# Fitting a minibinder to a DUF6922 domain

How can a small protein cover a surface where oily and aromatic side chains lie among charged ones? Burying nonpolar atoms is generally favourable, while taking water away from a charge has a cost. A largely helical site on the target, a DUF6922 domain-containing protein from Cyclobacteriaceae, poses this problem for an 82-residue minibinder. All structures and outcomes here are computed, and none is confirmed by experiment.

Target sequence: MLNKLSNRLFWDVNPQSLDAEKDIAFIIARVVERGTLEEWKLIVAEYGIAKIVRVAKELKSLDIKAANFLAQISDTPITEFKCYNIKQSNPRHWIY

Starting binder: QSPQEIKRIFMNALKNFSLGGVAEATYLFQEQIGEYKHRAKKEKSKKEKKRLLEEAEALRKVLEEMLERFAQTLAEDDAANN

Modelled complex:
Amino acid sequence: MLNKLSNRLFWDVNPQSLDAEKDIAFIIARVVERGTLEEWKLIVAEYGIAKIVRVAKELKSLDIKAANFLAQISDTPITEFKCYNIKQSNPRHWIY
Amino acid sequence: QSPQEIKRIFMNALKNFSLGGVAEATYLFQEQIGEYKHRAKKEKSKKEKKRLLEEAEALRKVLEEMLERFAQTLAEDDAANN
């Protein structure tokens, strides 16, 4: 599975140091934020959608569009995602 | 963005096998559905409130259709690789 993921997803680490179980949160976040549908299929085959969602819900920094996608496909309320709750507590600045 | 533009973005994402594009279009649909519902909540006219809620429901059905096409696309690709 890991050797089929694009090196472009892991520019900031040595890809040979990644472990599919130890680094599950890191891998899921990168694929759902920056991956292709092929790469999505790879992590779905490895983990299953239920495990992907359980792990993703605990991520504080996950991109909100990615979290919304996961919530939609799993029929999970977006309010269960920590990244959503954190963004709601941090009002946007006028500059954005 | 119009609903037609968002649908086009979604369909292009499926053609290009782009997860980011699917996520983007899904978010835009939800954002627009939310906008219609928000406007309806503030609307004093019973007729206009009903119209806004009907627009929100129409978009929700389009989003549901798009997500079904997404699932179908993945299932067809899985079948081709079996």
């Amino acid at each position: 599975m890991l050797n089929k993921l694009s090196n472009r997803l892991f520019w900031d680490v040595n890809p040979q140091s990644l472990d599919a179980e130890k680094d599950i949160a890191f891998i899921i976040a990168r694929v759902v934020e920056r991956g292709t549908l092929e790469e999505w299929k790879l992590i779905v085959a490895e983990y299953g959608i239920a495990k992907i969602v359980r792990v993703a819900k605990e991520l504080k920094s996950l991109d909100i569009k990615a979290a919304n996608f996961l919530a939609q496909i799993s029929d999970t309320p977006i309010t269960e995602f920590k990244c959503y709750n954190i963004k709601q507590s941090n009002p946007r600045h006028w500059i954005y | 963005q119009s609903p037609q533009e968002i649908k086009r973005i979604f369909m292009n994402a499926l053609k290009n096998f782009s997860l980011g594009g699917v996520a983007e279009a899904t978010y835009l649909f939800q954002e627009q559905i939310g906008e219609y519902k928000h406007r309806a909540k503030k609307e004093k006219s019973k007729k206009e409130k009903k119209r806004l809620l009907e627009e929100a429901e129409a978009l929700r059905k389009v989003l549901e259709e798009m997500l079904e096409r997404f699932a179908q696309t993945l299932a067809e690709d899985d079948a081709a690789n079996n």

Each variant makes one mutation in the working design, meaning the best binder so far, and is compared with it.

## 1. Leu19Ile

Leu19, in the binder's second helix, nestles among target residues Val32, Thr36, Leu37, Trp40 and Phe69. If the binder carried Leu19Ile, would its predicted binding get stronger?

No, it is predicted to weaken greatly, and leucine stays. The variant has no reliable placement on the target. Since the two side chains are equal in size, shape probably matters: isoleucine branches closer to the backbone.

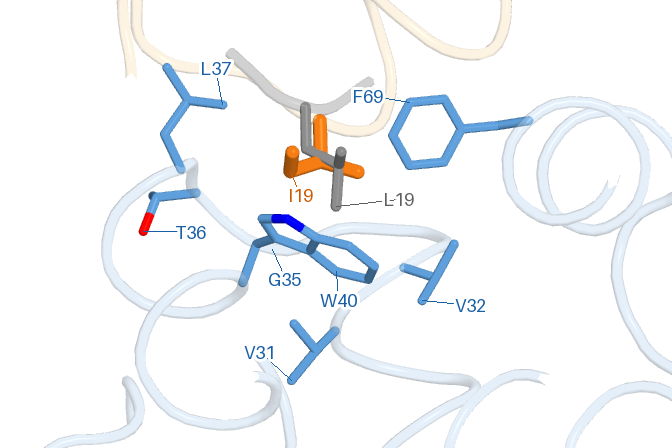
Leu19Ile, with the old side chain gray, the new one orange, and target residues including Val32, Leu37, Trp40 and Phe69 blue. In every panel, a dashed line is a polar contact in that particular model; the text goes by what most predictions agree on, which may be fewer bonds.

## 2. Asp77Val

Asp77, in a binder loop, forms a salt bridge with target Lys41. Is Asp77Val deleterious to predicted binding?

No; it is computed to be advantageous, and it joins the working design. Val77 rests against target Glu38. Among other shifts, binder Leu74 reaches target Leu37, and binder Leu19 gains a backbone hydrogen bond with target Gly35. Salt bridges near water often contribute little, so the new packing may outweigh the lost charge pair.

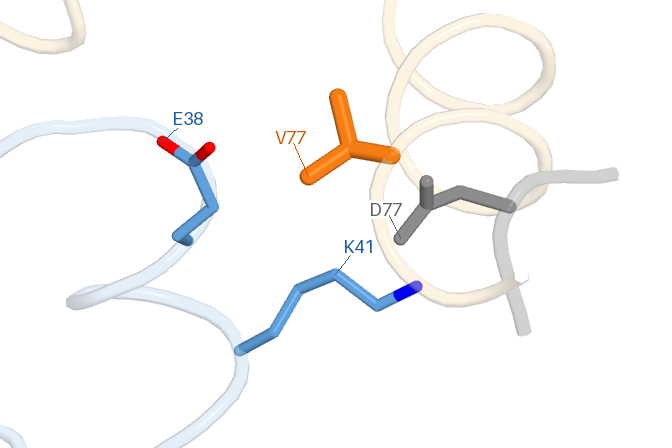
Asp77Val beside target Glu38 and Lys41.

## 3. Leu74Glu

Leu74, in the binder's third helix, lies against target Leu37, Trp40 and Lys41, and its backbone hydrogen-bonds to that lysine. Could Leu74Glu give the binder a tighter modelled hold?

No, the predicted hold is far looser, so the mutation is dropped. No dependable bound arrangement emerges. Even with a lysine nearby, burying a carboxylate against leucine and tryptophan is likely to be costly.

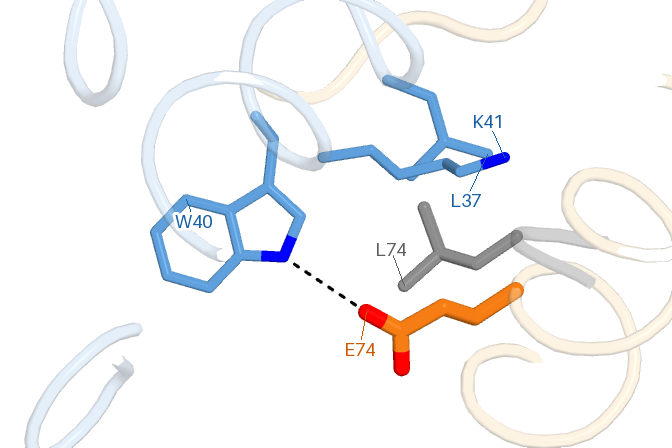
Leu74Glu with target Leu37, Trp40 and Lys41.

## 4. Gln30Ala

Gln30, in the binder's second helix, hydrogen-bonds to target Asn68 and Gln72. What is the effect of Gln30Ala on predicted binding?

It is favourable: predicted binding improves, and the mutation is carried forward. Ala30 makes a backbone hydrogen bond with target Tyr96. Binder Tyr27 gains contact with target Ile64 and Ile95, and binder Lys37 with Tyr96. The smaller side chain may let the target's C-terminal tail settle against the helix.

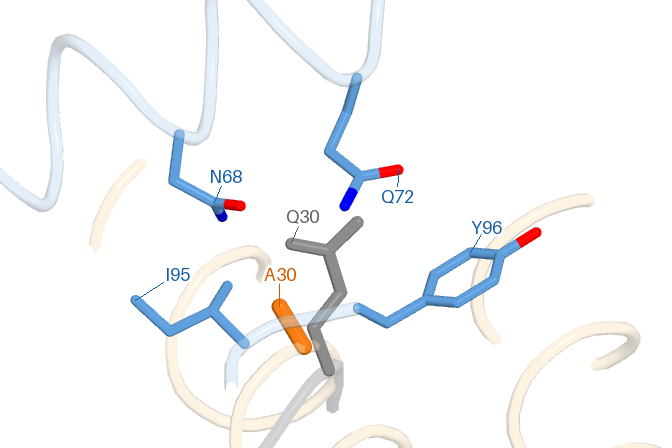
Gln30Ala among target Asn68, Gln72, Ile95 and Tyr96.

## 5. His38Ile

Farther along the same binder helix, His38 leans on target Trp94. With His38Ile, would predicted binding get stronger?

No, it is expected to weaken instead, and histidine remains. Ile38 meets target His93 in place of Trp94. Binder Ala30 loses its bond to target Tyr96, and binder Leu74 parts from target Leu37. A flat ring may suit the tryptophan better than a branched chain does.

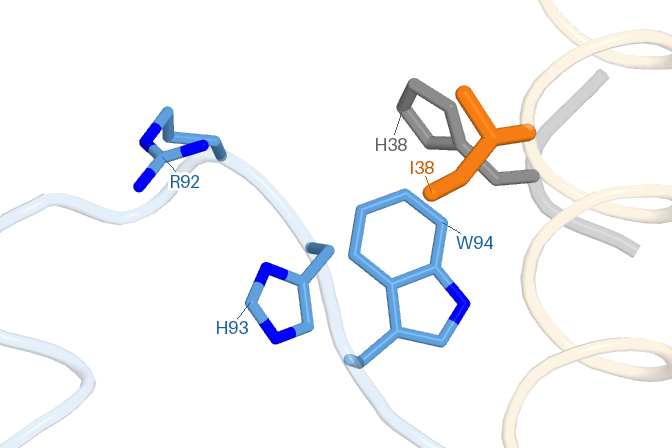
His38Ile near target Arg92, His93 and Trp94.

## 6. Phe70Pro

Phe70, in the binder's third helix, covers target Leu37 and Phe69. Is Phe70Pro deleterious to modelled binding?

Yes, it is predicted to be severely deleterious, and it is set aside. The binder cannot be positioned with confidence. Proline removes the aromatic ring and lacks the amide hydrogen that a helix uses, so lost packing and a distorted helix could both contribute.

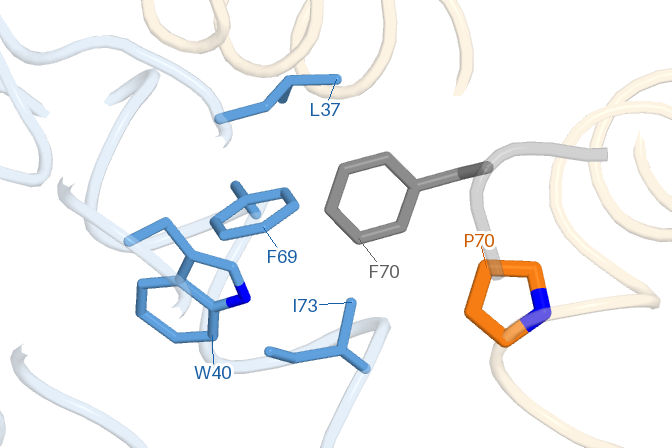
Phe70Pro, overlaid on the working design's pose, with target Leu37, Trp40, Phe69 and Ile73.

## 7. Leu19Tyr

Binder Leu19 now sits against target Val32, Leu37, Trp40 and Phe69. Could Leu19Tyr tighten the predicted hold?

No, the computed hold is much looser, and leucine is retained. The binder shifts on the target, leaving Tyr19 only grazing target Arg8 and Arg34, while binder Tyr27 loses target Ile64 and Asn68. The larger, hydroxyl-bearing ring apparently cannot fit where leucine does.

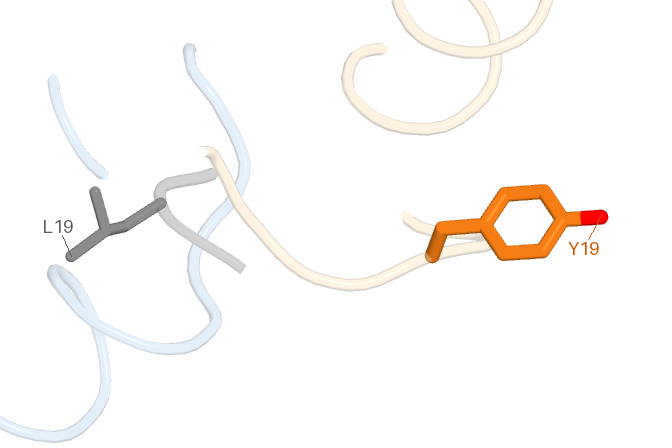
Leu19Tyr, with the earlier binder overlaid on the variant's pose.

## 8. Val22Met

Val22, in the binder's second helix, touches target Phe69. How does Val22Met affect predicted binding?

Very unfavourably: predicted binding suffers greatly, so valine stays. There is no trustworthy complex from which to read new contacts. One possibility is that the space beside Phe69 accepts a compact side chain but is too short for methionine.

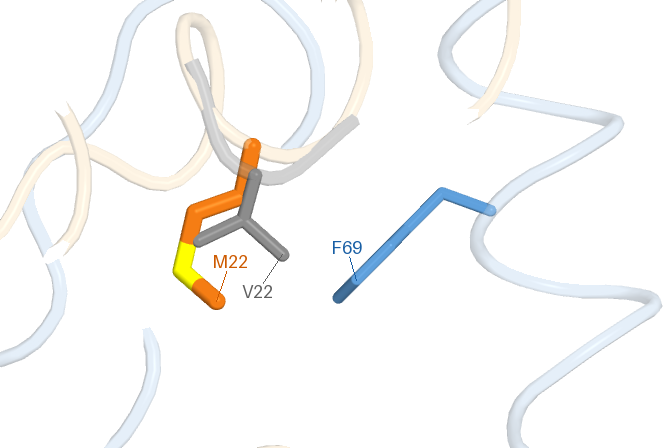
Val22Met next to target Phe69.

## 9. Gly34Phe

Gly34, in the binder's second helix, only brushes target Trp94, Ile95 and Tyr96. If the binder carried Gly34Phe, would its modelled binding get stronger?

No, it is predicted to weaken, and glycine is kept. Phe34 finds no lasting partner. Binder Arg60 gains a hydrogen bond to target Gln72, but binder Tyr27, Ala30 and Ile33 lose contacts with the target's tail. The ring may displace the tail without offering useful packing of its own.

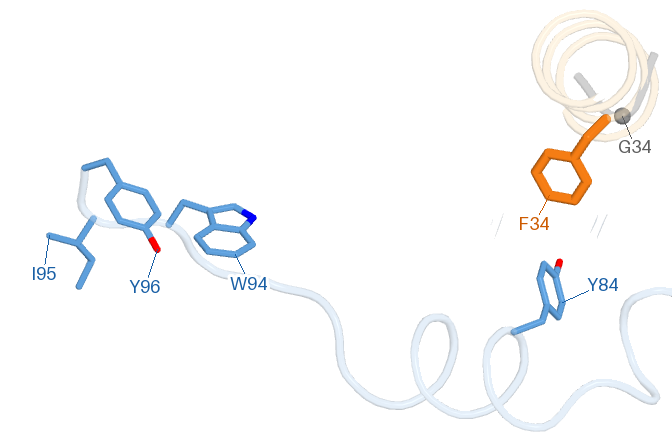
Gly34Phe with target Tyr84, Trp94, Ile95 and Tyr96.

## 10. Phe17Arg

Phe17, in a binder loop, rests on target Leu37, and their backbones share a hydrogen bond. Is Phe17Arg deleterious to predicted binding?

No; it is predicted to be advantageous, and it enters the working design. Arg17 keeps both interactions with Leu37 and adds a salt bridge to target Glu38. Arginine probably suits this spot because its hydrocarbon stem can pack while its charged tip reaches the acid.

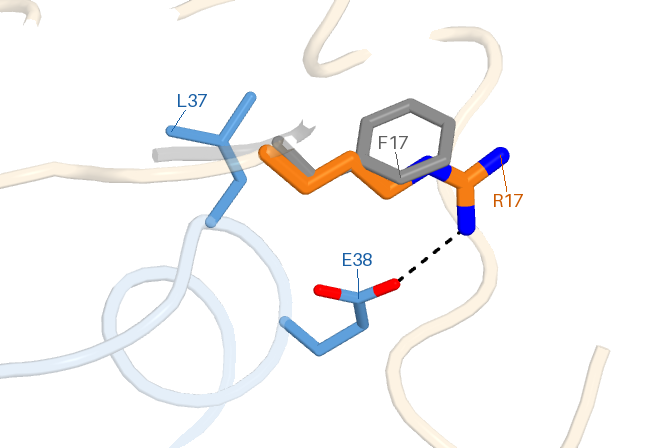
Phe17Arg beside target Leu37 and Glu38.

## 11. Leu19Tyr alongside Arg17

Binder Leu19 still contacts target Val32, Leu37, Trp40 and Phe69, with a backbone hydrogen bond to target Gly35. Could Leu19Tyr give this working design a tighter predicted hold?

No, the modelled hold is again far looser, and the mutation is discarded. This time no convincing binding position appears. Together with the isoleucine result, this suggests a pocket closely matched to leucine's shape.

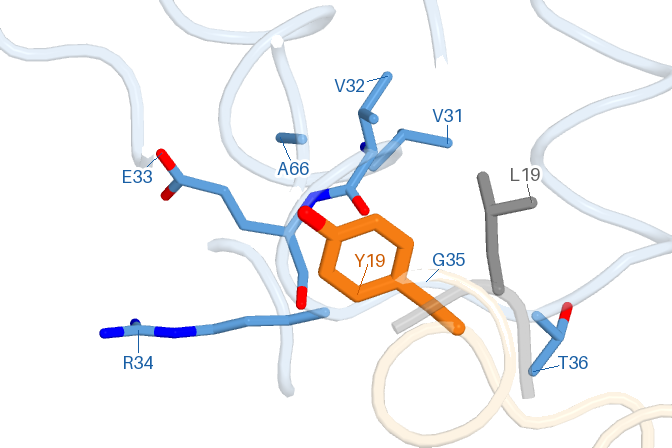
Leu19Tyr, overlaid on the working design's pose, with target Val31 through Thr36 and Ala66.

## 12. Gly34Phe alongside Arg17

Binder Gly34 remains in light contact with target Trp94, Ile95 and Tyr96. What effect does Gly34Phe have on predicted binding in this setting?

It is neutral: predicted binding is essentially unaltered, and the working design stands. Again Phe34 has no steady partner, and binder Arg60 bonds to target Gln72. Binder Ala30, Lys37 and His38 lose tail contacts. The ring seems to add nothing in either setting, but the contacts do not explain why the earlier penalty disappears.

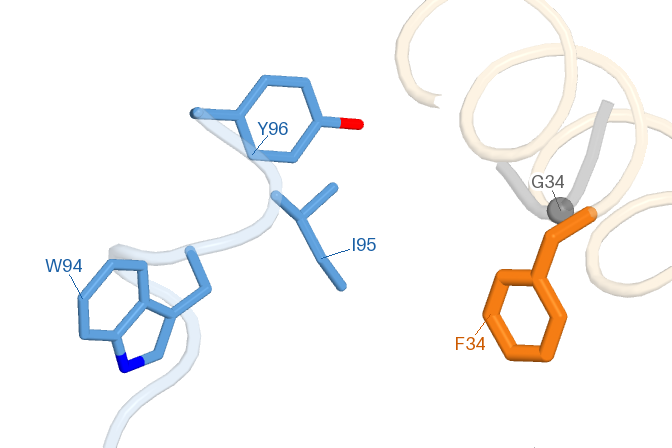
Gly34Phe near target Trp94, Ile95 and Tyr96.

## 13. Leu63Ala

Leu63, in the binder's third helix, just reaches target Gln72. Would Leu63Ala make predicted binding stronger?

No, binding is expected to stay about the same, and the mutation is not adopted. Ala63 makes no persistent target contact, and binder Tyr27, Ala30 and Lys37 lose their links to the tail. Leu63 appears to be peripheral to the interface.

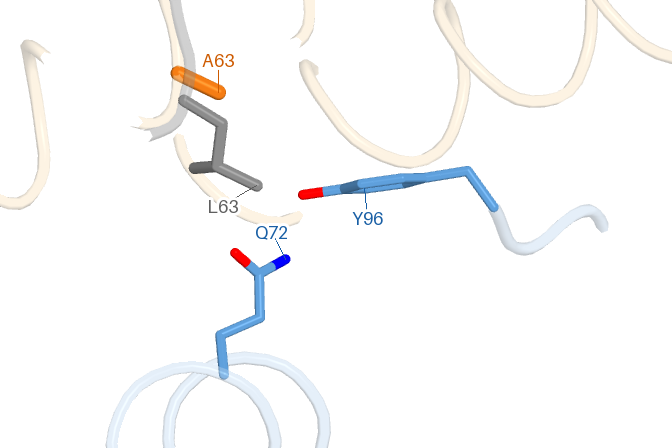
Leu63Ala with target Gln72 and Tyr96.

## 14. Gly34Asn

Binder Gly34 skims target Trp94, Ile95 and Tyr96. Is Gly34Asn deleterious to computed binding?

No, it is predicted to be neutral, and glycine stays. Asn34 forms no stable target contact, while binder Tyr27, Ala30 and Ile33 lose theirs with the tail. Like phenylalanine, asparagine may nudge the tail aside, which need not carry a penalty.

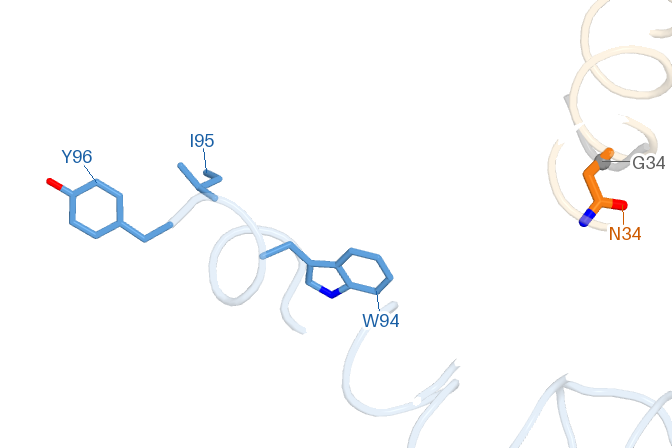
Gly34Asn beside target Trp94, Ile95 and Tyr96.

## 15. Gly20His

Gly20, in the binder's second helix, makes glancing contact with target Val32, Glu33 and Gly35. Could Gly20His give a tighter modelled hold?

No, the predicted hold stays similar, so the working design is unchanged. His20 hydrogen-bonds to the backbone of target Glu33. That bond may merely replace one that each partner could make with water.

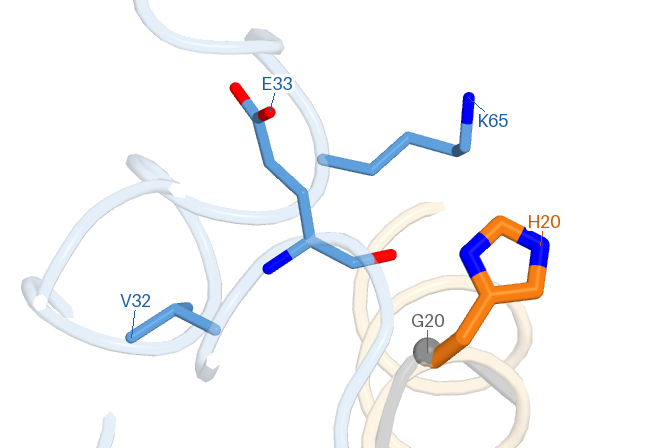
Gly20His with target Val32, Glu33 and Lys65.

## 16. Arg60Phe

Arg60, in the binder's third helix, lies against target Tyr96. What does Arg60Phe do to predicted binding?

Its effect is neutral: computed binding hardly changes, and arginine is retained. Phe60 also rests on Tyr96. Binder Glu31 gains contact with target His93, while binder Tyr27, Ala30 and His38 lose tail contacts. Either side chain seems able to provide a surface for the tyrosine.

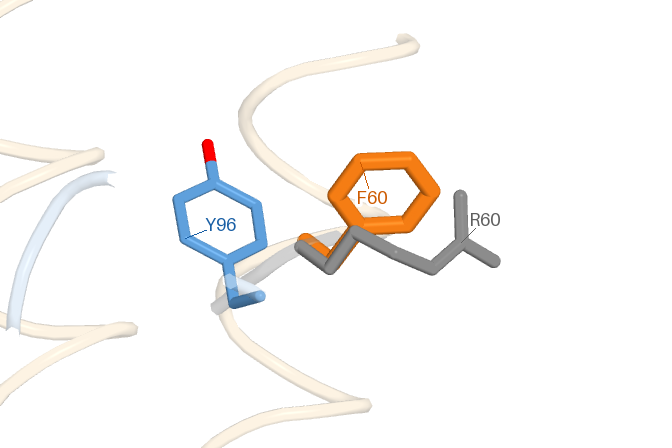
Arg60Phe next to target Tyr96.

## What this target wants from a binder

The best design carries Phe17Arg, Gln30Ala and Asp77Val. It is predicted to bind far better than the starting binder, and its interface is modelled with confidence.

Final binder: QSPQEIKRIFMNALKNRSLGGVAEATYLFAEQIGEYKHRAKKEKSKKEKKRLLEEAEALRKVLEEMLERFAQTLAEVDAANN

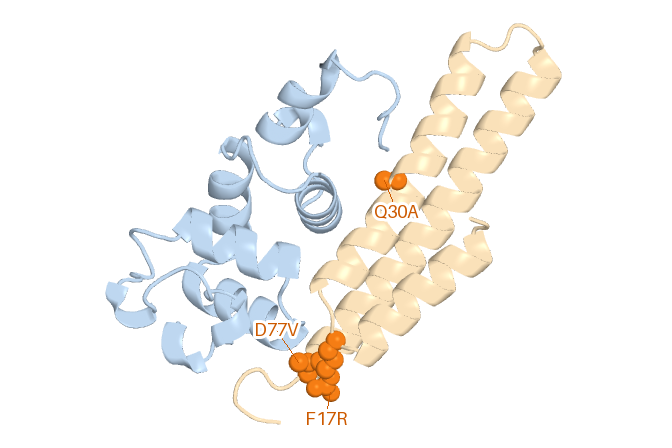
The final complex, with the target pale blue, the binder pale orange, and side chains that differ from the start as orange spheres.

The predictions favour a closely fitted nonpolar core over target Val32, Leu37, Trp40 and Phe69. The binder supplies it with leucines at 19 and 74, a compact valine at 22 and an aromatic ring at 70. Every mutation tried at these positions sharply weakens predicted binding, which argues against altered branching or extra bulk at 19, a longer chain at 22, proline at 70 and negative charge at 74.

Around that core, the predictions favour arginine at binder position 17 to pair with target Glu38, a small nonpolar residue at 77 against target Glu38 and Lys41, and alanine at 30 near the target's tail. Histidine is preferred to isoleucine at binder position 38, beside target Trp94.

Individual tail contacts deserve less weight, since several disappear in neutral variants. The mutations tried at binder positions 20, 60 and 63 leave predicted binding about the same. Added bulk at 34 is neutral at best, so the predictions favour leaving glycine there.